The target was a bacterial pyridoxal phosphate-dependent enzyme of the aminotransferase class III fold, possibly a single domain of it. Its site comprised the edge of a β-strand, an adjacent helix and nearby loops.

Target sequence: MDSVHVGGIGGTFGGNPVACAAALSVLDIMEDEKLPQRAIQIGEKINTMVKGIMNSCPWISGIRGLGAMQGIVIIDKDHEPDKEHTSRIHQYALENGLIMITAGTDGNVIRTLMPLTIRDNELDQSLEILSNALRVP

Starting 90-residue minibinder: GASDRFEIVELEVERSEDNLLIEIGVREKDGNEEENYFINVPKNSPELEADIARAIRLVLPDYIEPEEKDALVELLTPEARARVRAVLAA

The two are predicted to dock like this:
């Protein structure tokens, strides 16, 4: 389980034929339901929240991502990747009901996984949990 | 080199009480996807350029080869530093 998350596969589908057929159906739904626009909106909300706390959280070195999959980079006081602090943030979020993964070859990236169909009130709750988790020292 | 493949499409600096928040938008010249990187560096660091370079390297995705990361860091750091200087002088 942990090995899948550390240095794991980024964003690509596997080679399973059933997964390929499912992916084509998902693309049709995304066009009909404007899900690409929703992904951008979710990402912007995550970015706005994180930028709002970066000043008080010096361990947040940066954020990047595409749409709803944002990566938040965690460092120690010496500006080196901080796997242990990343794990504390991840564990706090999990204990409070927010599922995310850790990523990066050094295990120092929090990656968000909000589903594109998340409702606004659920997204707001998830952002509150994420904000509290990122503040864990 | 790899630096010839990219263009900076956004570069903004916001200073806060203790930090500089730097947004860098980058796009491949042959592509149409814009990637935005947000980095957070201490405002009063005596090694500000090194802090910017380090933060950029850490935020660049792992699928970028180390040599290309180096080239991107060399491309982006002077531009970010110049923008920081302009914001701090204002």
């Amino acid at each position: 389980m942990d090995s899948v998350h550390v240095g794991g596969i980024g964003g690509t589908f596997g080679g399973n034929p059933v997964a390929c057929a499912a992916a084509l159906s998902v693309l049709d739904i995304m066009e009909d339901e404007k899900l690409p626009q929703r992904a951008i909106q979710i990402g912007e909300k995550i970015n706005t929240m994180v930028k709002g706390i970066m000043n008080s959280c010096p361990w947040i070195s940066g954020i990047r991502g595409l749409g709803a999959m944002q990566g938040i980079v965690i460092i120690d006081k010496d500006h080196e990747p901080d796997k242990e602090h990343t794990s504390r943030i991840h564990q706090y979020a999990l204990e409070n009901g927010l599922i995310m993964i850790t990523a990066g070859t050094d295990g120092n990236v929090i990656r968000t996984l909000m589903p594109l169909t998340i409702r606004d009130n659920e997204l707001d709750q998830s952002l509150e949990i994420l904000s509290n988790a990122l503040r864990v020292p | 080199g790899a630096s010839d493949r990219f263009e900076i499409v956004e570069l903004e600096v916001e200073r806060s009480e203790d930090n500089l928040l730097i947004e860098i938008g980058v796009r491949e010249k042959d592509g149409n996807e814009e990637e935005n990187y947000f980095i957070n560096v201490p405002k009063n660091s005596p090694e500000l350029e090194a802090d910017i370079a380090r933060a950029i390297r850490l935020v660049l995705p792992d699928y970028i080869e180390p040599e290309e990361k180096d080239a991107l860091v060399e491309l982006l750091t002077p531009e970010a530093r110049a923008r920081v200087r302009a914001v701090l002088a204002a």

Initially, the binder's third strand paired with the target strand through backbone hydrogen bonds from F38 to target I63 and from N40 to target S61. The binder's first helix and the following loop covered target R64, V73, H79, P81, G104 and T105. All structures and effects were computed by comparing predictions, not measured. Mutations were made in the binder, each time on the best design so far, termed the parent sequence.

In trial 1, N36->Q with L58->V sharply decreased predicted affinity. N36, on the third strand, had grazed target I63, R64 and G65, while L58, on the first helix, had rested against target P81. The variant could not be placed reliably. Valine is shorter and less suited to helices than leucine, which may have contributed.

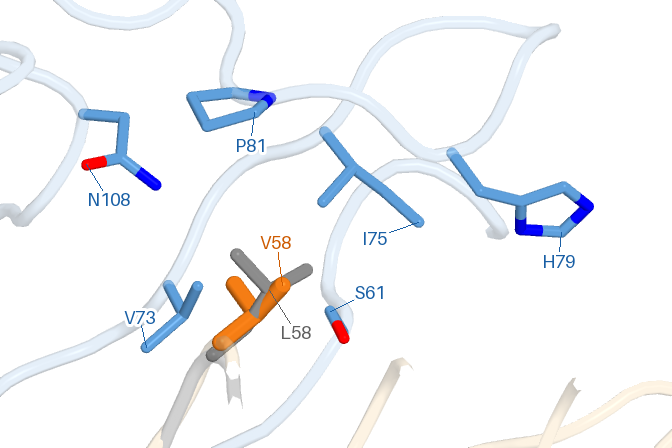
L58->V is superimposed on the parent pose near target V73, I75 and P81, with the old side chain gray, the new one orange and target residues blue. Dashes in these pictures mark polar contacts in a single prediction; some don't hold up in repeat predictions, and the text doesn't count them.

Trial 2 tested L58->F alone, and the variant was expected to be a much weaker binder. No dependable complex emerged, suggesting that the space beside target P81 could not accommodate a rigid aromatic ring.

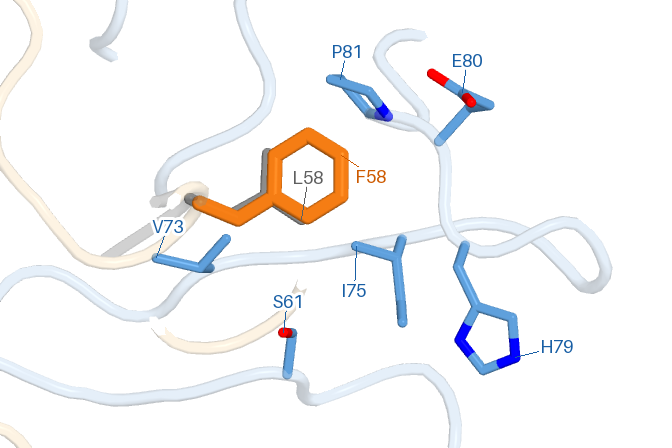
L58->F is overlaid on the parent pose near target I75, H79 and P81.

With E17->M and A55->V in trial 3, predicted affinity fell steeply. Loop residue E17 had only brushed target N55, as helical A55 had target S61, and the variant's placement was uncertain. A branched side chain at position 55 might have crowded the interface.

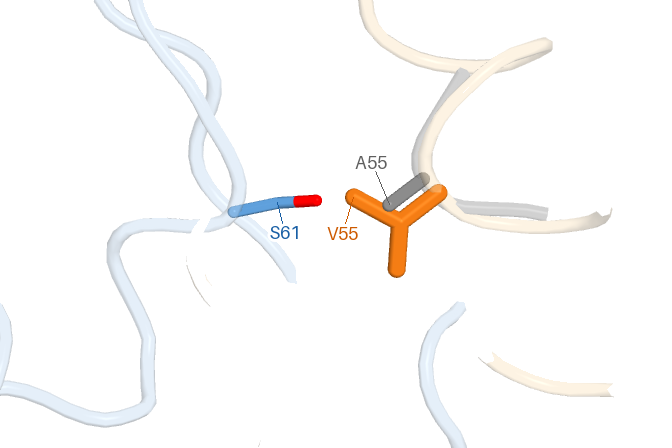
A55->V is overlaid on the parent pose beside target S61.

Trial 4 combined Y37->I and F38->M on the third strand, and predicted affinity increased. I37 retained the packing against target R64. M38 kept the backbone bond to target I63 and the contacts with N47, K51 and I63, and also reached target M54. Binder E23 gained a salt bridge to target K51. Flexible methionine may have fitted better between the target's helix and strand, although neither mutation was tested alone. Both were carried forward.

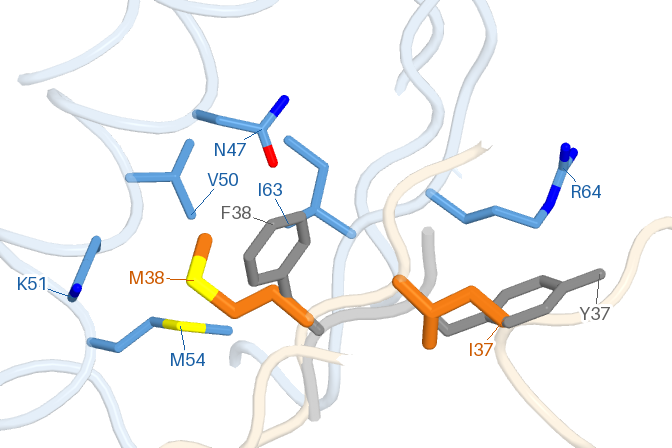
Y37->I and F38->M are shown with target N47, K51, M54, I63 and R64.

I39->M and A55->G, in trial 5, were expected to give a weaker binder. Strand position 39 still skimmed target M54, S61 and G62, whereas G55 had no persistent contact. The binder shifted: N36 gained hydrogen bonds to target G65 and Q70, but I37 left target R64, and N40 lost its bonds to the backbone of target M54 and I60. Glycine may have loosened the helix.

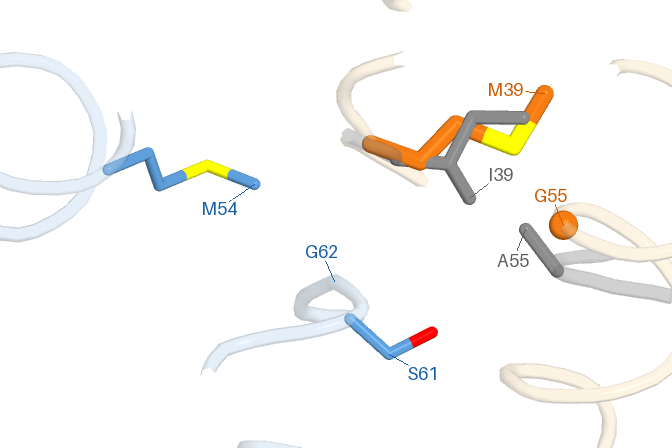
I39->M and A55->G are shown with target M54, S61 and G62.

Trial 6 introduced E14->D and N40->Y, with a large decrease in predicted affinity. E14, on the first strand, had formed a salt bridge with target K51, and N40 had hydrogen-bonded to the backbone of target M54 and I60. No reliable binding mode remained. Tyrosine probably could not replace the compact amide, and aspartate may have fallen short of the lysine.

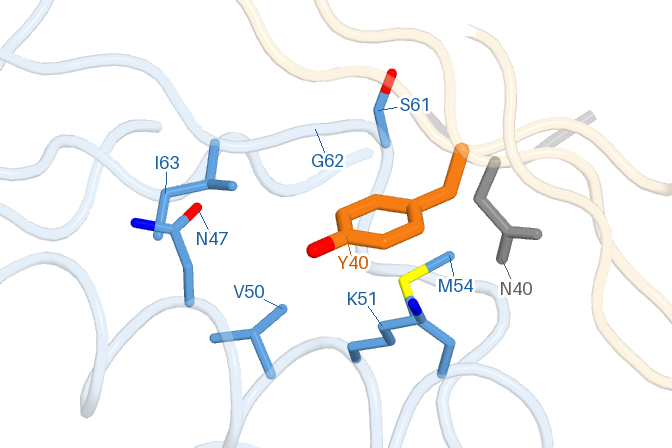
N40->Y is shown among target K51, M54, S61 and I63.

Predicted affinity also dropped greatly in trial 7, the pairing of N36->D and D62->N. Position 36 remained peripheral. Loop residue D62 had packed against target G104 and hydrogen-bonded to T105, whereas N62 scarcely met either. This loop may favor a charged hydrogen-bond acceptor, although the new charge at position 36 could also have been costly.

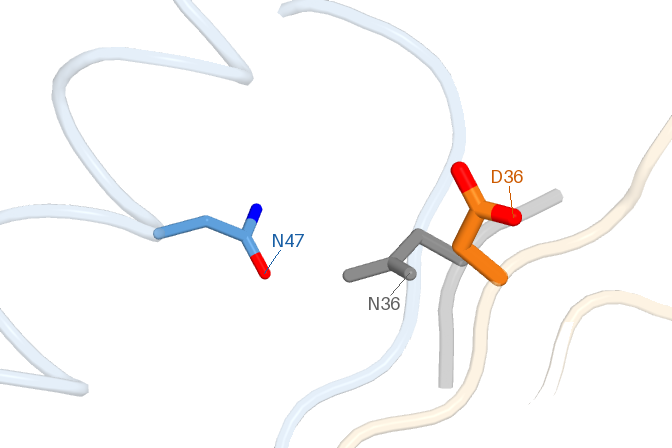
N36->D is shown beside target N47.

The trial 8 variant, carrying N36->V and A55->D, was expected to be a far weaker binder. V36 made only glancing contacts. D55 and binder R54 gained hydrogen bonds to target H79, but M38 lost its packing against target M54, as did V59 against target I63. The polar gains apparently did not offset the hydrophobic losses.

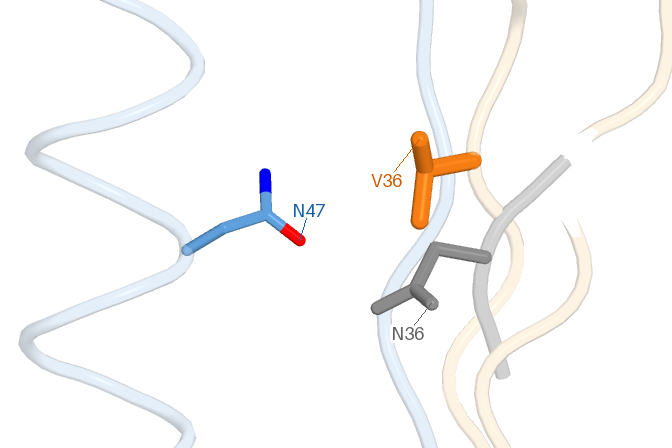
N36->V is shown beside target N47.

In trial 9, R54->S and L58->M in the first helix decreased predicted affinity. M58 packed against target V73, I75 and P81, which L58 only grazed in the parent sequence. However, S54 gave up the arginine's contact with target H79, and N40 lost its bond to the backbone of target I60. These losses may have outweighed the added packing.

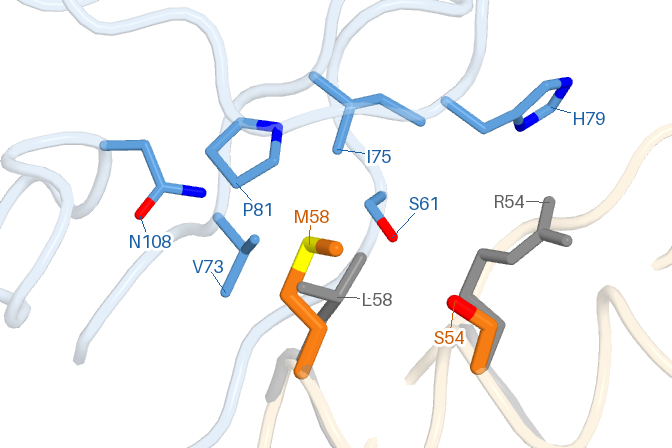
R54->S and L58->M are shown with target V73, I75, H79 and P81.

Trial 10 made P61->L and D62->I, and predicted affinity decreased sharply. In the binder loop, P61 had lain against target R64 and D62 had hydrogen-bonded to target T105. The variant had no well-defined position, plausibly because the loop lost both its rigid proline and its polar anchor.

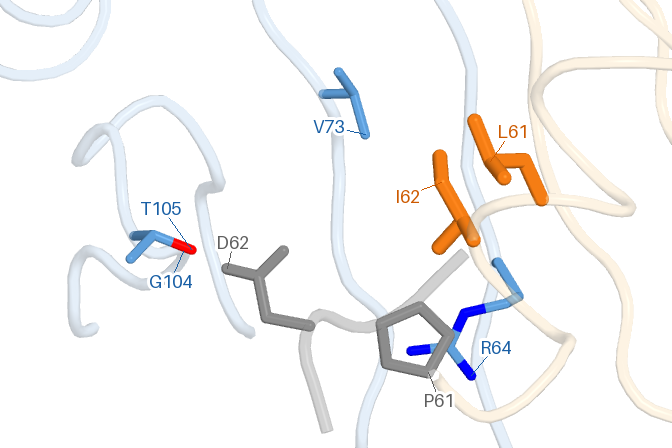
P61->L and D62->I are overlaid on the parent pose near target R64, G104 and T105.

S16->Q alone, in trial 11, was expected to give a stronger binder. This loop position exchanged a hydrogen bond to target N55 for packing against it. Binder D18 gained a backbone hydrogen bond to the same residue and N19 packed against it, although V59 lost its packing with target V73. The longer side chain seemingly helped the loop settle around target N55. The mutation joined the parent sequence.

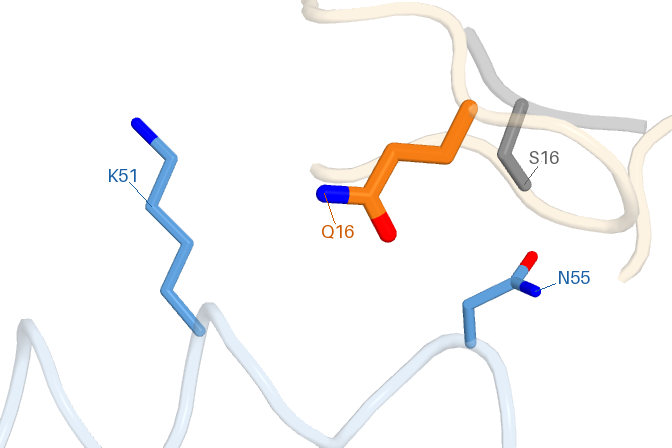
S16->Q is shown with target K51 and N55.

In trial 12, E23->W and N40->F greatly decreased predicted affinity. W23, on the second strand, lost the salt bridge to target K51. F40 packed against target V50, M54 and G62 but made none of the asparagine's hydrogen bonds. The binder moved, and Q16 and D18 disengaged from target N55. Aromatic bulk appeared to be a poor substitute for these polar interactions.

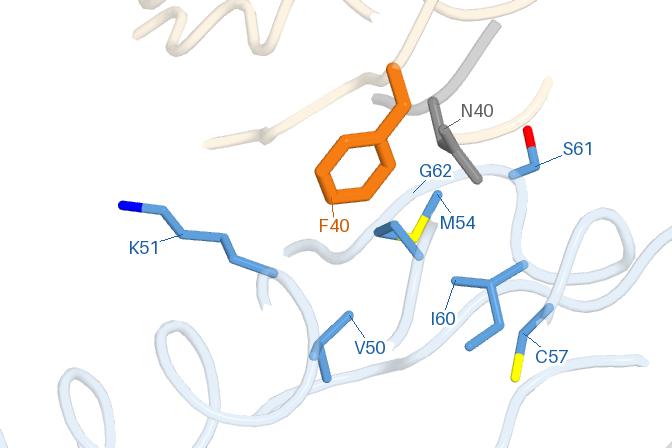
N40->F is shown among target V50, M54, I60 and G62.

Trial 13 paired E34->R with D62->L, giving what was expected to be a weaker binder. Loop position 34 stayed at the fringe of target L66. L62 preserved the packing against target G104 and T105 without the hydrogen bonds, and L58 came away from target P81. Packing alone was probably insufficient at position 62.

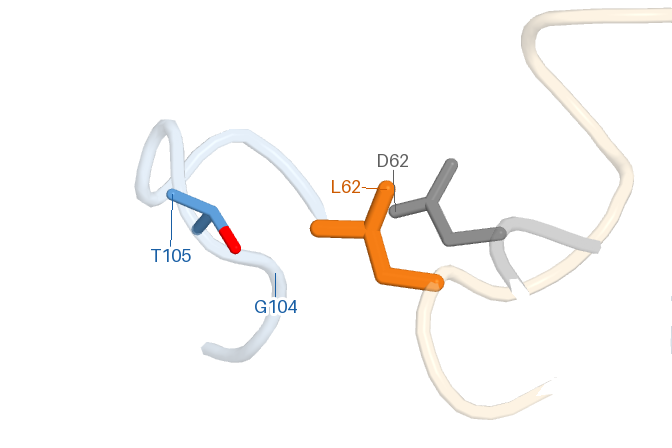
D62->L is shown with target G104 and T105.

After N19->K and N36->K in trial 14, predicted affinity was much lower. K36 formed a backbone hydrogen bond with target G65, but the binder shifted. Q16, D18 and K19 largely withdrew from target N55, and N40 lost its bond to the backbone of target M54. Added positive charge may have been unfavorable at a site bearing target K51 and R64.

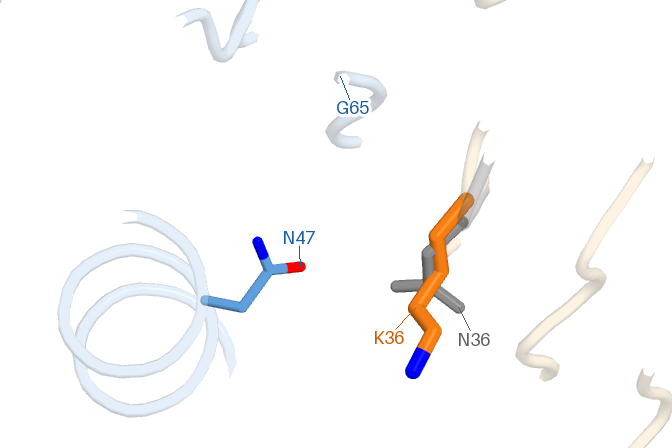
N36->K is shown with target N47 and G65.

D18->G and E35->I, in trial 15, left predicted affinity essentially unchanged. G18 kept the bond to target N55, which required only backbone. I35, on the third strand, lost the salt bridge to target R64 and the packing against G65, and D62 lost a hydrogen bond to target T105. The contacts did not explain why this cost so little. The parent sequence was retained.

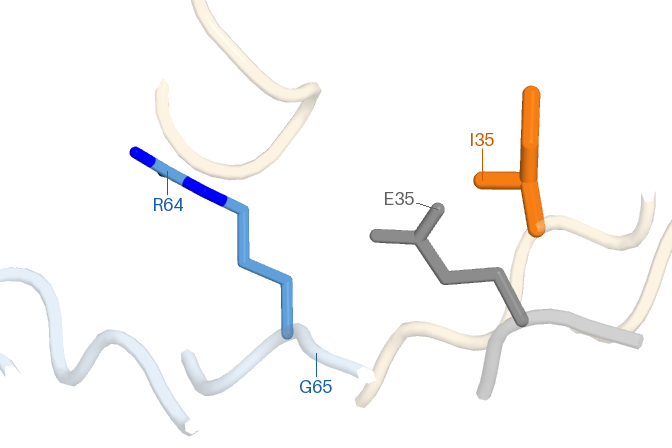
E35->I is shown with target R64 and G65.

Trial 16 tested E35->Q alone, and the variant was expected to bind about as well as the parent sequence. Q35 made no lasting target contact, suggesting that the salt bridge to target R64 contributed little, as is common for solvent-exposed ion pairs. The mutation was not kept.

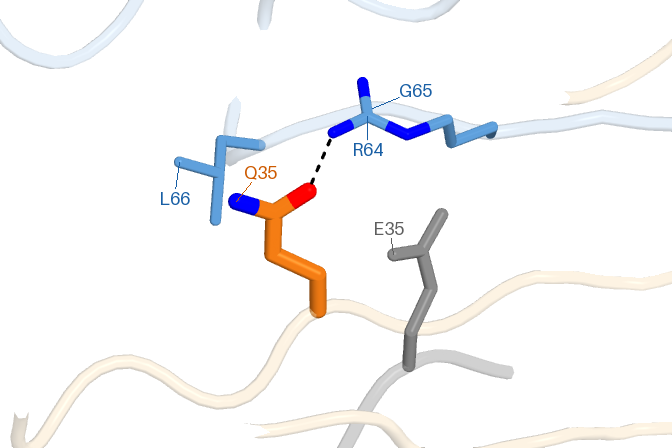
E35->Q is shown with target R64, G65 and L66.

In trial 17, L21->I and L72->M increased predicted affinity. I21, on the second strand, packed against target K51 and M54 as leucine had, and position 72, in the second helix, had no stable target contact before or after. The contacts thus left the gain unexplained, although isoleucine's preference for strands may have helped. Both mutations were carried forward.

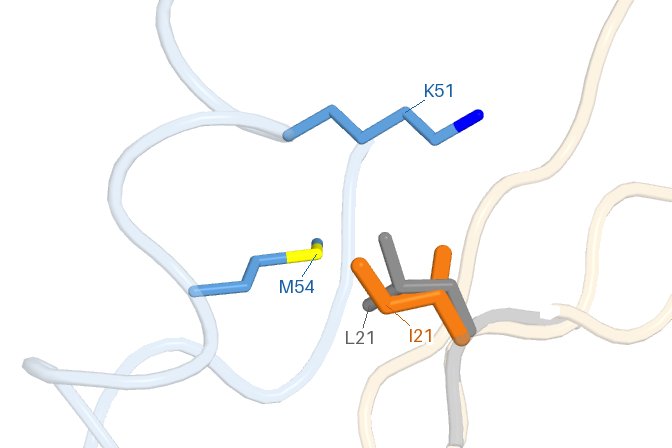
L21->I is shown with target K51 and M54.

Trial 18 combined E17->G and E35->T, and a weaker binder was expected. T35 exchanged the salt bridge and packing with target R64 for a hydrogen bond to the backbone of target G65. Position 17 still brushed target N55, but D18 and N19 lost their hold on that residue, with N19 bonding instead to the backbone of target M54. Because position 35 had tolerated other substitutions, a loop loosened by glycine was a plausible cause.

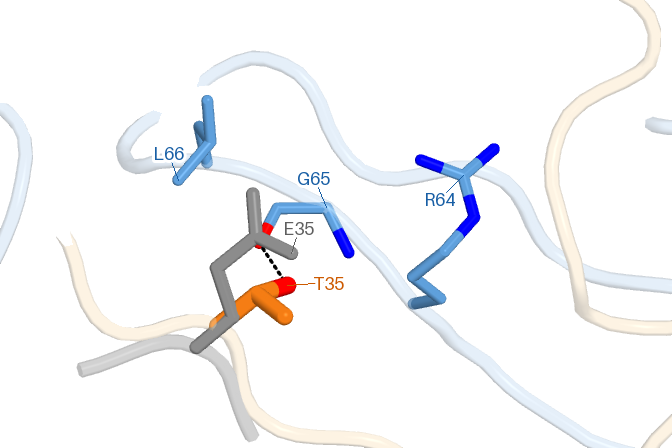
E35->T is shown with target R64, G65 and L66.

The best design came from trial 17 and carried S16->Q, L21->I, Y37->I, F38->M and L72->M. It was expected to be a much stronger binder than the starting design, and its interface was predicted with confidence.

Final sequence: GASDRFEIVELEVERQEDNLIIEIGVREKDGNEEENIMINVPKNSPELEADIARAIRLVLPDYIEPEEKDAMVELLTPEARARVRAVLAA

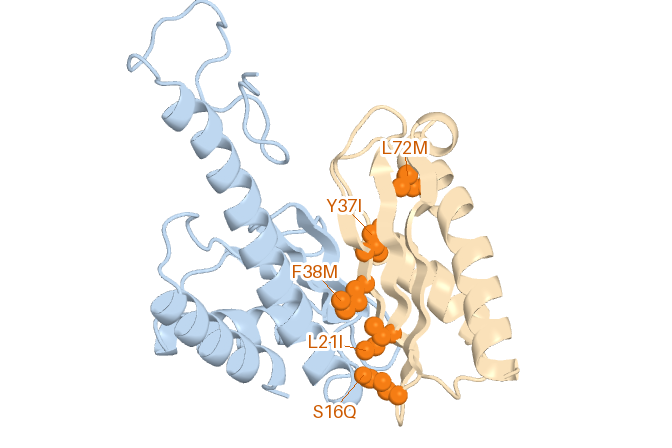
The final complex is shown with the target pale blue, the binder pale orange and side chains that differ from the start as orange spheres.

Overall, the predictions favored a binder strand paired with target S61 and I63, with a small amide, N40, bonding to the backbone of target M54 and I60. Nonaromatic hydrophobic side chains surrounded this pairing: I21 and M38 against target K51 and M54, and I37 and V59 against target R64. On one flank, the favored design had acidic E14 and E23 facing target K51, and Q16, D18 and N19 around target N55. On the other, it kept R54 against target H79, L58 against P81, P61 against R64 and a hydrogen-bonding D62 at T105. Binder position 35 did not appear to need its charge. The predictions disfavored phenylalanine at binder position 58 and, on the evidence of paired mutations only, aromatics at 40, replacement of N36, A55 or D62, and changes that drew the binder loop away from target N55.